Client: What surface of the target does this minibinder cover?

Consultant: It covers several strands and an adjoining loop of YhhH, an uncharacterized Escherichia coli protein, where acidic side chains sit among hydrophobic ones. All structures and binding outcomes here are computed predictions, not measurements.

Client: Here is the target: MSAEFMVICKKILFRNCVIVSLFVFTYNTWAQCNNNIKIMRKYESEGKYTVRNLVKNKAIALELAEIYVKNRYGQDAAEEEKPYEITELTTSWVVEGTIHSDQIAGGVFIIEIGKNDGRILNFGHGK

And the starting binder: PPPLPPAEFRELLREVRSVVRTGLLQSRDRRGGRAPSEAQYERLLAWAERVVARAFLPRGVSRARIREIARELADYYLGFN

Predicted complex (target, then binder):
């Protein structure tokens, strides 16, 4: 068996080993990239759905109102102005504290909270 | 007629407040966020009086008193902004 034949066989084996190694590497990179694209698409789709109708009922709106009032005006104001009054609008909830005096108006918080994302659309306090 | 007891007066205030606040807020888009015209303002007060009178005329509360309270509340909410 000639030495030239052995050299040719070794060159072919080495070339095939390199080709297979490159294929495995590019396949793994491609699979990783495709998986990352799927994760990003899922995140974007879930973000769209989770932003809509987040504040779906009065109970959630009242809880959010209490959190916002406590943070802005303090725990004492949030408790003293209970019970809260709530008005449903088309795209928002309006929550107002209760006036415990015989004053016609003033002295309590008013907050408007978006139904879709809970954002503050309007927020203030009389007095 | 004698004045309402304090608890009933607070109930009247709560009802007028709810009606006036709702009317101003629901009409807000139609006004483009601007203050109501004089005609829109008077229609709001007339509407609030009509709604509240159903429950409070039998209790001895005059339409004029309901309208007076509604005006004070509307002015408060319009000045809140």
């Amino acid at each position: 068996m000639s030495a030239e034949f052995m050299v040719i066989c070794k060159k072919i084996l080495f070339r095939n080993c390199v080709i297979v190694s490159l294929f495995v590497f590019t396949y793994n990179t491609w699979a990783q990239c495709n998986n990352n694209i799927k994760i990003m698409r899922k995140y974007e789709s879930e973000g769209k759905y989770t932003v809509r109708n987040l504040v779906k009922n009065k109970a959630i709106a009242l809880e959010l109102a209490e959190i916002y009032v406590k943070n802005r005006y303090g725990q004492d104001a949030a408790e003293e102005e209970k019970p809260y009054e709530i008005t449903e609008l088309t795209t928002s909830w309006v929550v107002e504290g209760t006036i415990h005096s015989d004053q016609i108006a003033g002295g309590v918080f008013i907050i408007e909270i978006g139904k879709n994302d809970g954002r503050i659309l309007n927020f203030g306090h009389g007095k | 007629p004698p004045p309402l007891p304090p608890a009933e007066f607070r109930e009247l205030l709560r009802e007028v407040r709810s009606v006036v606040r709702t009317g101003l807020l629901q009409s807000r888009d139609r006004r483009g966020g601007r203050a109501p015209s004089e005609a829109q303002y008077e229609r709001l007060l007339a509407w609030a009086e009509r709604v509240v009178a159903r429950a409070f005329l039998p209790r001895g509360v005059s339409r004029a008193r309901i309208r007076e309270i509604a005006r004070e509340l509307a002015d408060y909410y319009l000045g809140f902004n």

What do the binder mutations Arg10Thr, Arg17Val and Leu25Ile do?

Consultant: In helix 1, Arg10 forms a salt bridge with target Asp102. Arg17 pairs with target Glu85, touches Ile99 and hydrogen-bonds to the Ile104 backbone, while Leu25 rests on target Leu89 and Val94. Predicted affinity decreases sharply, and no reliable binding arrangement emerges. Removing two positive charges from an acidic interface may be responsible, but no mutation is tested alone.

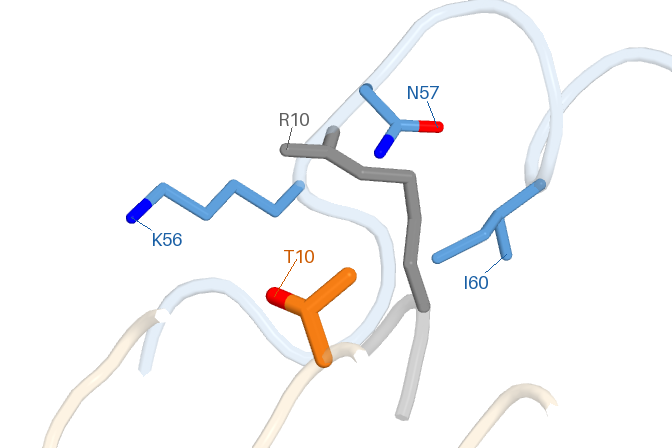
Arg10Thr is shown near target Lys56, Asn57 and Ile60, with the old binder overlaid on the new pose, the old side chain gray, the new orange and target residues blue. Each close-up shows one of several predicted models, with close polar atoms joined by dashes; the text goes by what most predictions agree on, which may be fewer bonds.

Client: What about Leu13Phe, Thr22Asp and Phe80Leu?

Consultant: In helix 1, Leu13 contacts target Ile104 and Thr22 grazes target Thr87. Phe80, in the tail, covers target Ile110 and Gly124. Predicted binding is essentially unchanged, so the starting design remains the current lead. Phe13 keeps target Ile104, Asp22 hydrogen-bonds to target Thr87, and Leu80 keeps target Ile110 while its backbone bonds to Asn122. The binder shifts and sheds other contacts with Ile104, perhaps cancelling the additions.

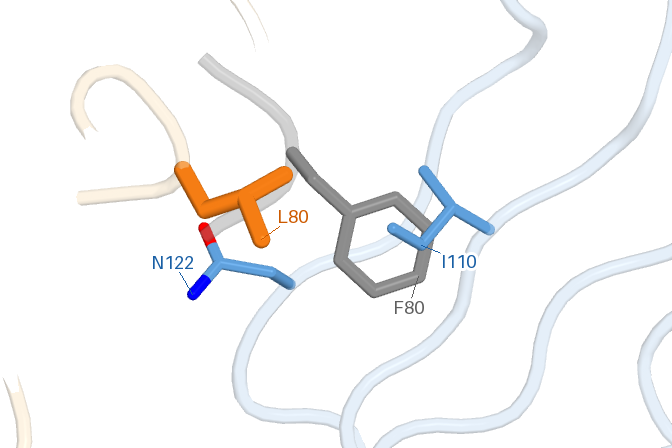
Phe80Leu is shown with target Ile110 and Asn122, the old binder overlaid on the new pose.

Client: And Leu13Gln with Arg21His?

Consultant: Leu13 lies against target Ile104, while Arg21, also in helix 1, hydrogen-bonds to target Thr87 and pairs with Glu96. This variant brings a large predicted gain and becomes the current lead. Gln13 retains its contact and bonds to the target's Gln103 backbone. His21 bonds to target Glu96 and touches Ile110, and binder Asp29 now engages target Leu89 and Thr90. The added hydrogen bonds may help, though neither mutation can take the credit alone.

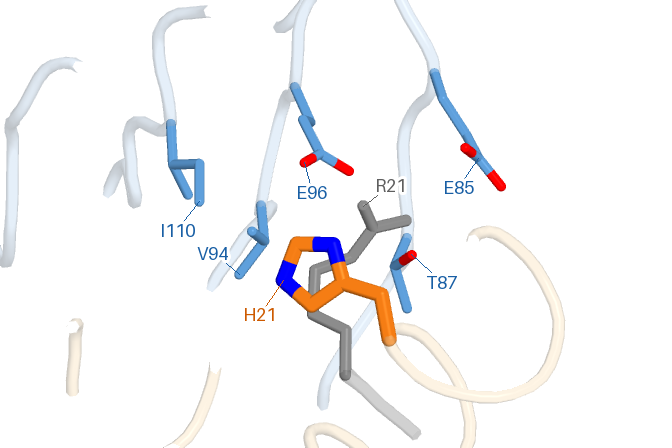
Arg21His is shown among target Glu85, Thr87, Val94, Glu96 and Ile110.

Client: How do Gln13Leu, His21Arg and Asn81Gln fare?

Consultant: Gln13 and His21 hydrogen-bond to target Gln103 and Glu96, respectively, and the terminal Asn81 only brushes target Asn122. The variant underperforms the current lead in silico. Leu13 touches target Asp102 and Ile104, Arg21 pairs with target Glu85 and Glu96, and Gln81 stays peripheral. Binder Leu25 and Asp29 both lose target Leu89, which may contribute.

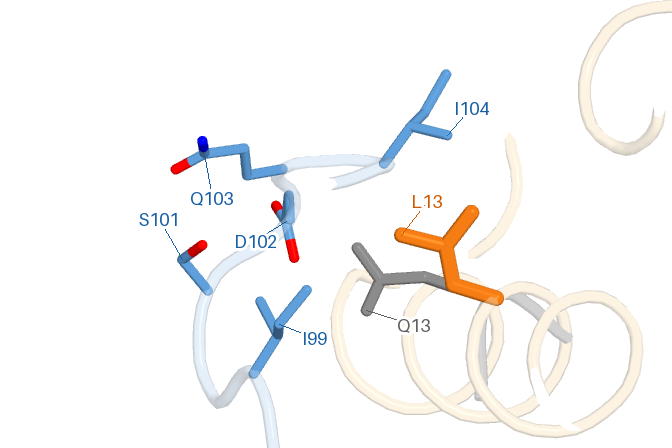
Gln13Leu is shown beside target Asp102, Gln103 and Ile104.

Client: Suppose Gln13Leu and His21Arg come with Glu42Gln instead?

Consultant: Gln13 and His21 start with those same bonds, and Glu42, in helix 2, has no lasting target contact. The predicted loss is large. Leu13 meets target Ile104, Arg21 engages target Glu85, Glu96 and Thr87, and Gln42 stays unengaged. Binder Arg17 gains target Glu85 and Gly97 but loses its Ile104 backbone bond, and Asp29 slips off target Leu89. That rearrangement may matter, but the contacts do not explain the size of the drop.

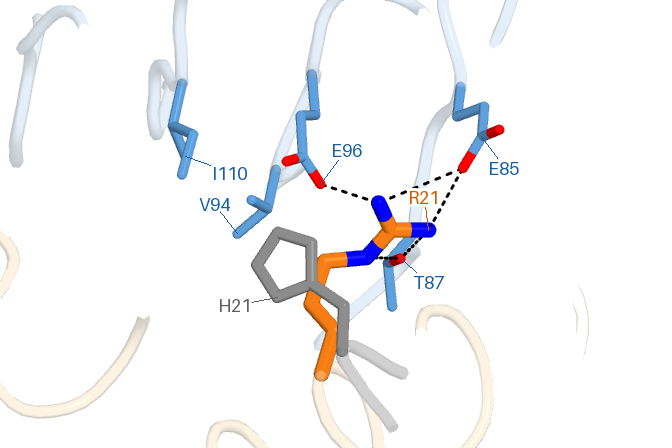
His21Arg is shown with target Glu85, Thr87 and Glu96.

Client: What happens with Gln13Asn, Arg14Thr and Tyr76Leu?

Consultant: Gln13 holds target Gln103 and Ile104, and its neighbor Arg14 skims target Thr98 and Ile99. Tyr76, in helix 3, lies over target Ala105, Gly106 and Gly126. The combination is predicted to diminish binding greatly, leaving the binder's placement uncertain. All three side chains get shorter and may no longer reach the target's loop.

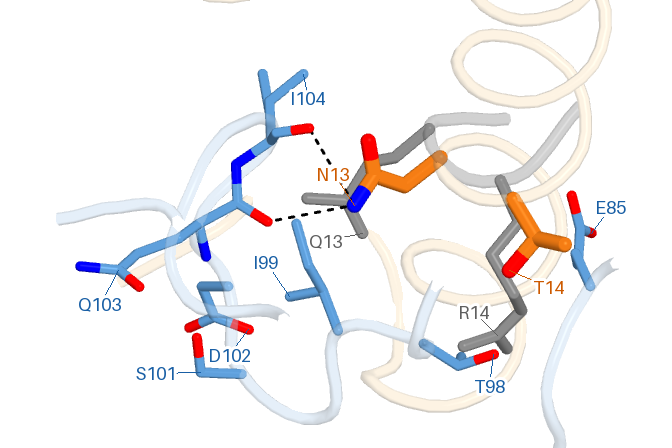
Gln13Asn and Arg14Thr are shown near target Thr98, Ile99, Gln103 and Ile104.

Client: And Gln13Asn with Arg17Glu and Leu73Thr?

Consultant: All three original residues meet target Ile104. Arg17 also touches target Ile99, and Leu73, in helix 3, touches target Ala105. Predicted affinity decreases steeply, with no dependable docking. Plausibly, glutamate is repelled by the acidic surface and threonine offers less hydrophobic cover.

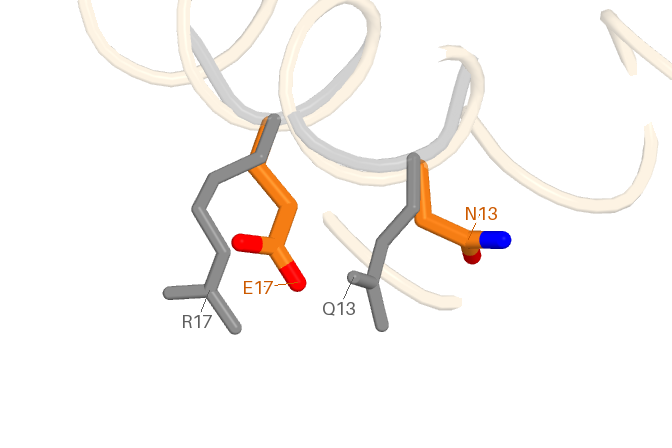
Arg17Glu and Gln13Asn are shown with the old binder overlaid on the new pose and no target residue near enough to draw.

Client: What about Ser18Lys and Asp29Phe?

Consultant: Both sit in helix 1. Ser18 hydrogen-bonds to target Glu85, while Asp29 touches target Leu89 and bonds to the side chain and backbone of Thr90. This variant badly underperforms in silico, and its position cannot be trusted. Phenylalanine's side chain cannot make those bonds, and lysine may be too long despite its suitable charge.

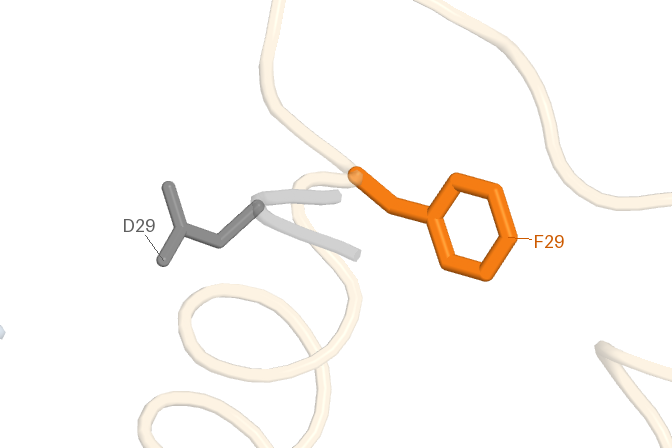
Asp29Phe is shown with the old binder overlaid on the new pose and no target residue within drawing range.

Client: How about His21Phe with Glu72Ile?

Consultant: His21 bonds to target Glu96 and touches Ile110, and Glu72, in helix 3, leans on target Ile104. The result is a predicted loss. Phe21 contacts target Val94, Glu96 and Ile110 without a hydrogen bond, and Ile72 keeps target Ile104. Binder Arg10 loses its salt bridge and Arg17 its backbone bond. Target Glu96 may need a polar partner, although the two mutations are not separated.

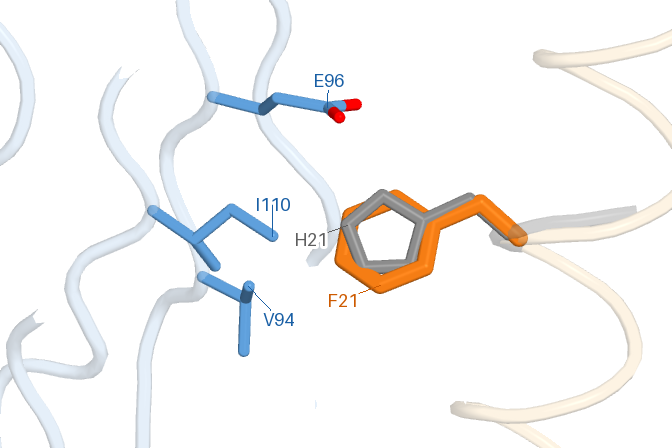
His21Phe is shown against target Val94, Glu96 and Ile110.

Client: What do Gln13Leu, Ser37Thr and Asn81Gln give?

Consultant: Gln13 engages target Gln103 and Ile104, Ser37 sits in a loop without stable target contact, and Asn81 grazes target Asn122. Predicted affinity increases, making this the current lead, with His21 retained. Leu13 contacts target Asp102 and Ile104, while Thr37 and Gln81 add no contacts. Binder Arg17 now bonds to the target's Gln103 backbone, possibly making up for the bond Gln13 supplied.

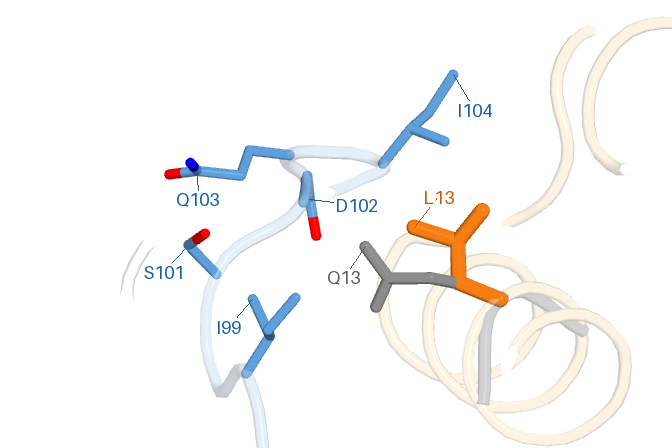
Gln13Leu is shown with target Ile99, Asp102, Gln103 and Ile104.

Client: And Pro6His, Ser18Trp and Phe80Val?

Consultant: In helix 1, Pro6 and Ser18 lightly touch target Asp102 and Glu85, respectively, while Phe80 covers target Ile110 and Gly124. A large predicted loss follows, without a credible bound arrangement. Tryptophan may crowd the interface, and valine may leave the hydrophobic patch exposed.

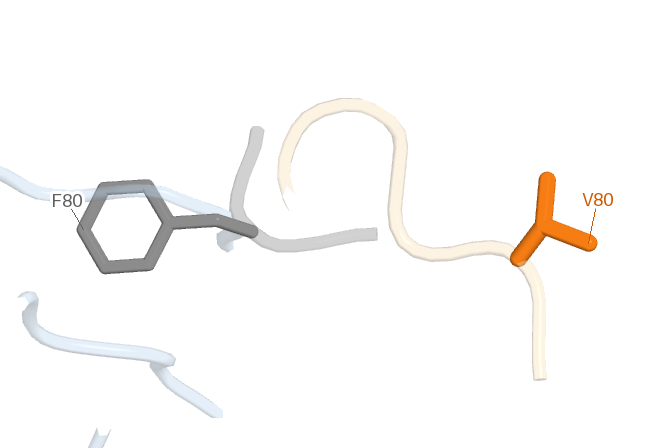
Phe80Val is shown with the old binder overlaid on the new pose and no target residue close enough to include.

Client: What of His21Arg, Tyr76Phe and Phe80Leu?

Consultant: His21 meets target Glu96 and Ile110, Tyr76 covers target Ala105 and Gly106, and Phe80 rests on target Ile110 and Gly124. Predicted affinity decreases greatly, and the binding geometry is unresolved. Arg21 and Leu80 each appear in designs that dock, so the missing tyrosine hydroxyl or the combination may be responsible.

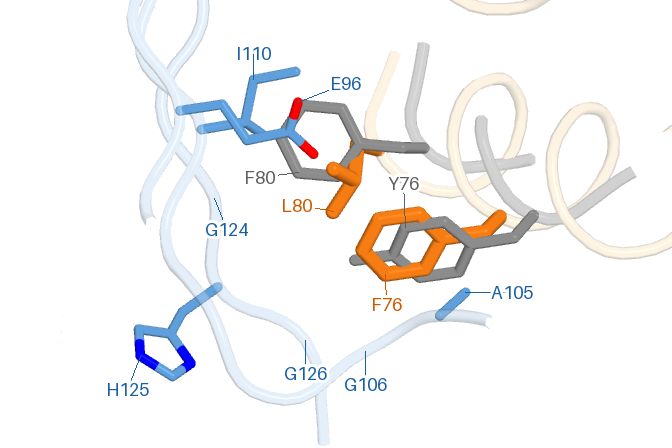
Tyr76Phe and Phe80Leu are shown near target Ala105, Gly106, Ile110 and Gly124.

Client: How do Val16Ala, His21Arg and Ala39Glu compare?

Consultant: His21 again meets target Glu96 and Ile110. Neither Val16 in helix 1 nor Ala39 in helix 2 consistently touches the target. This variant is predicted to boost binding and becomes the current lead. Arg21 forms salt bridges with target Glu85 and Glu96, and binder Phe80 gains target Ile111 and Glu112. Because those bridges also appear in losing variants, Ala16 or Glu39 may help indirectly, though neither gains a contact.

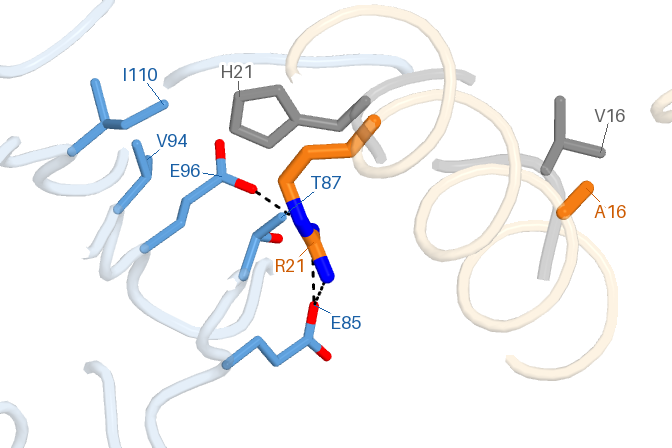
His21Arg and Val16Ala are shown with target Glu85, Thr87 and Glu96.

Client: What about Arg21Lys, Arg28Tyr and Ile69Met?

Consultant: Arg21 pairs with target Glu85 and Glu96, Arg28 in helix 1 pairs with target Glu112, and Ile69 in helix 3 touches target Ile104. Predicted affinity holds roughly level, so the current lead stays. Lys21 keeps both bridges and Met69 keeps its contact. Tyr28 touches target Leu89 and hydrogen-bonds to Glu112 and Asn122, perhaps offsetting the lost salt bridge.

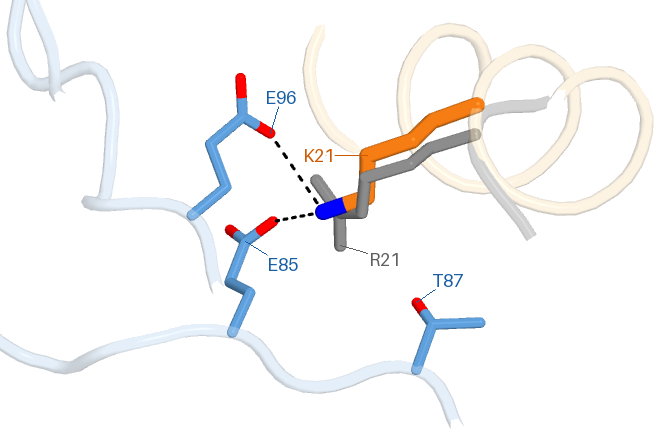
Arg21Lys is shown beside target Glu85, Thr87 and Glu96.

Client: Which design is best overall?

Consultant: The current lead, which far outperforms the start in silico: PPPLPPAEFRELLREARSVVRTGLLQSRDRRGGRAPTEEQYERLLAWAERVVARAFLPRGVSRARIREIARELADYYLGFQ

Its net mutations are Val16Ala, Ser37Thr, Ala39Glu and Asn81Gln. Of these residues only Gln81 contacts the target, through a backbone bond to Asn122, so their direct contacts do not readily explain the predicted gain.

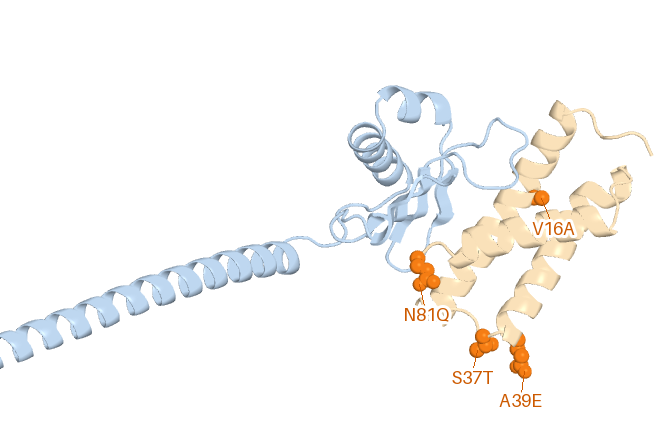
The final complex shows the target in pale blue and the binder in pale orange, with side chains that differ from the start as orange spheres.

Client: So what does this target want from a binder?

Consultant: The predictions favor a positively charged helix 1, with Arg10 at target Asp102, Arg17 at the target's Ile104 backbone, and a hydrogen-bond donor at position 21 facing target Glu96. Histidine, arginine or lysine can serve there, depending on the surrounding sequence. Arginine or tyrosine at 28 suits target Glu112, and Asp29 suits target Thr90.

They also favor hydrophobic cover: binder Leu13, Ile69 and Leu73 around target Ile104, Tyr76 over target Ala105 and Gly106, and Tyr77 and Phe80 on target Ile110. Position 13 also accommodates glutamine or phenylalanine. Avoid removing the charges at 10 and 17, adding bulk at 18, placing phenylalanine at 21 or 29, or shrinking 73 and 76, remembering that each warning rests on mutations made in combination.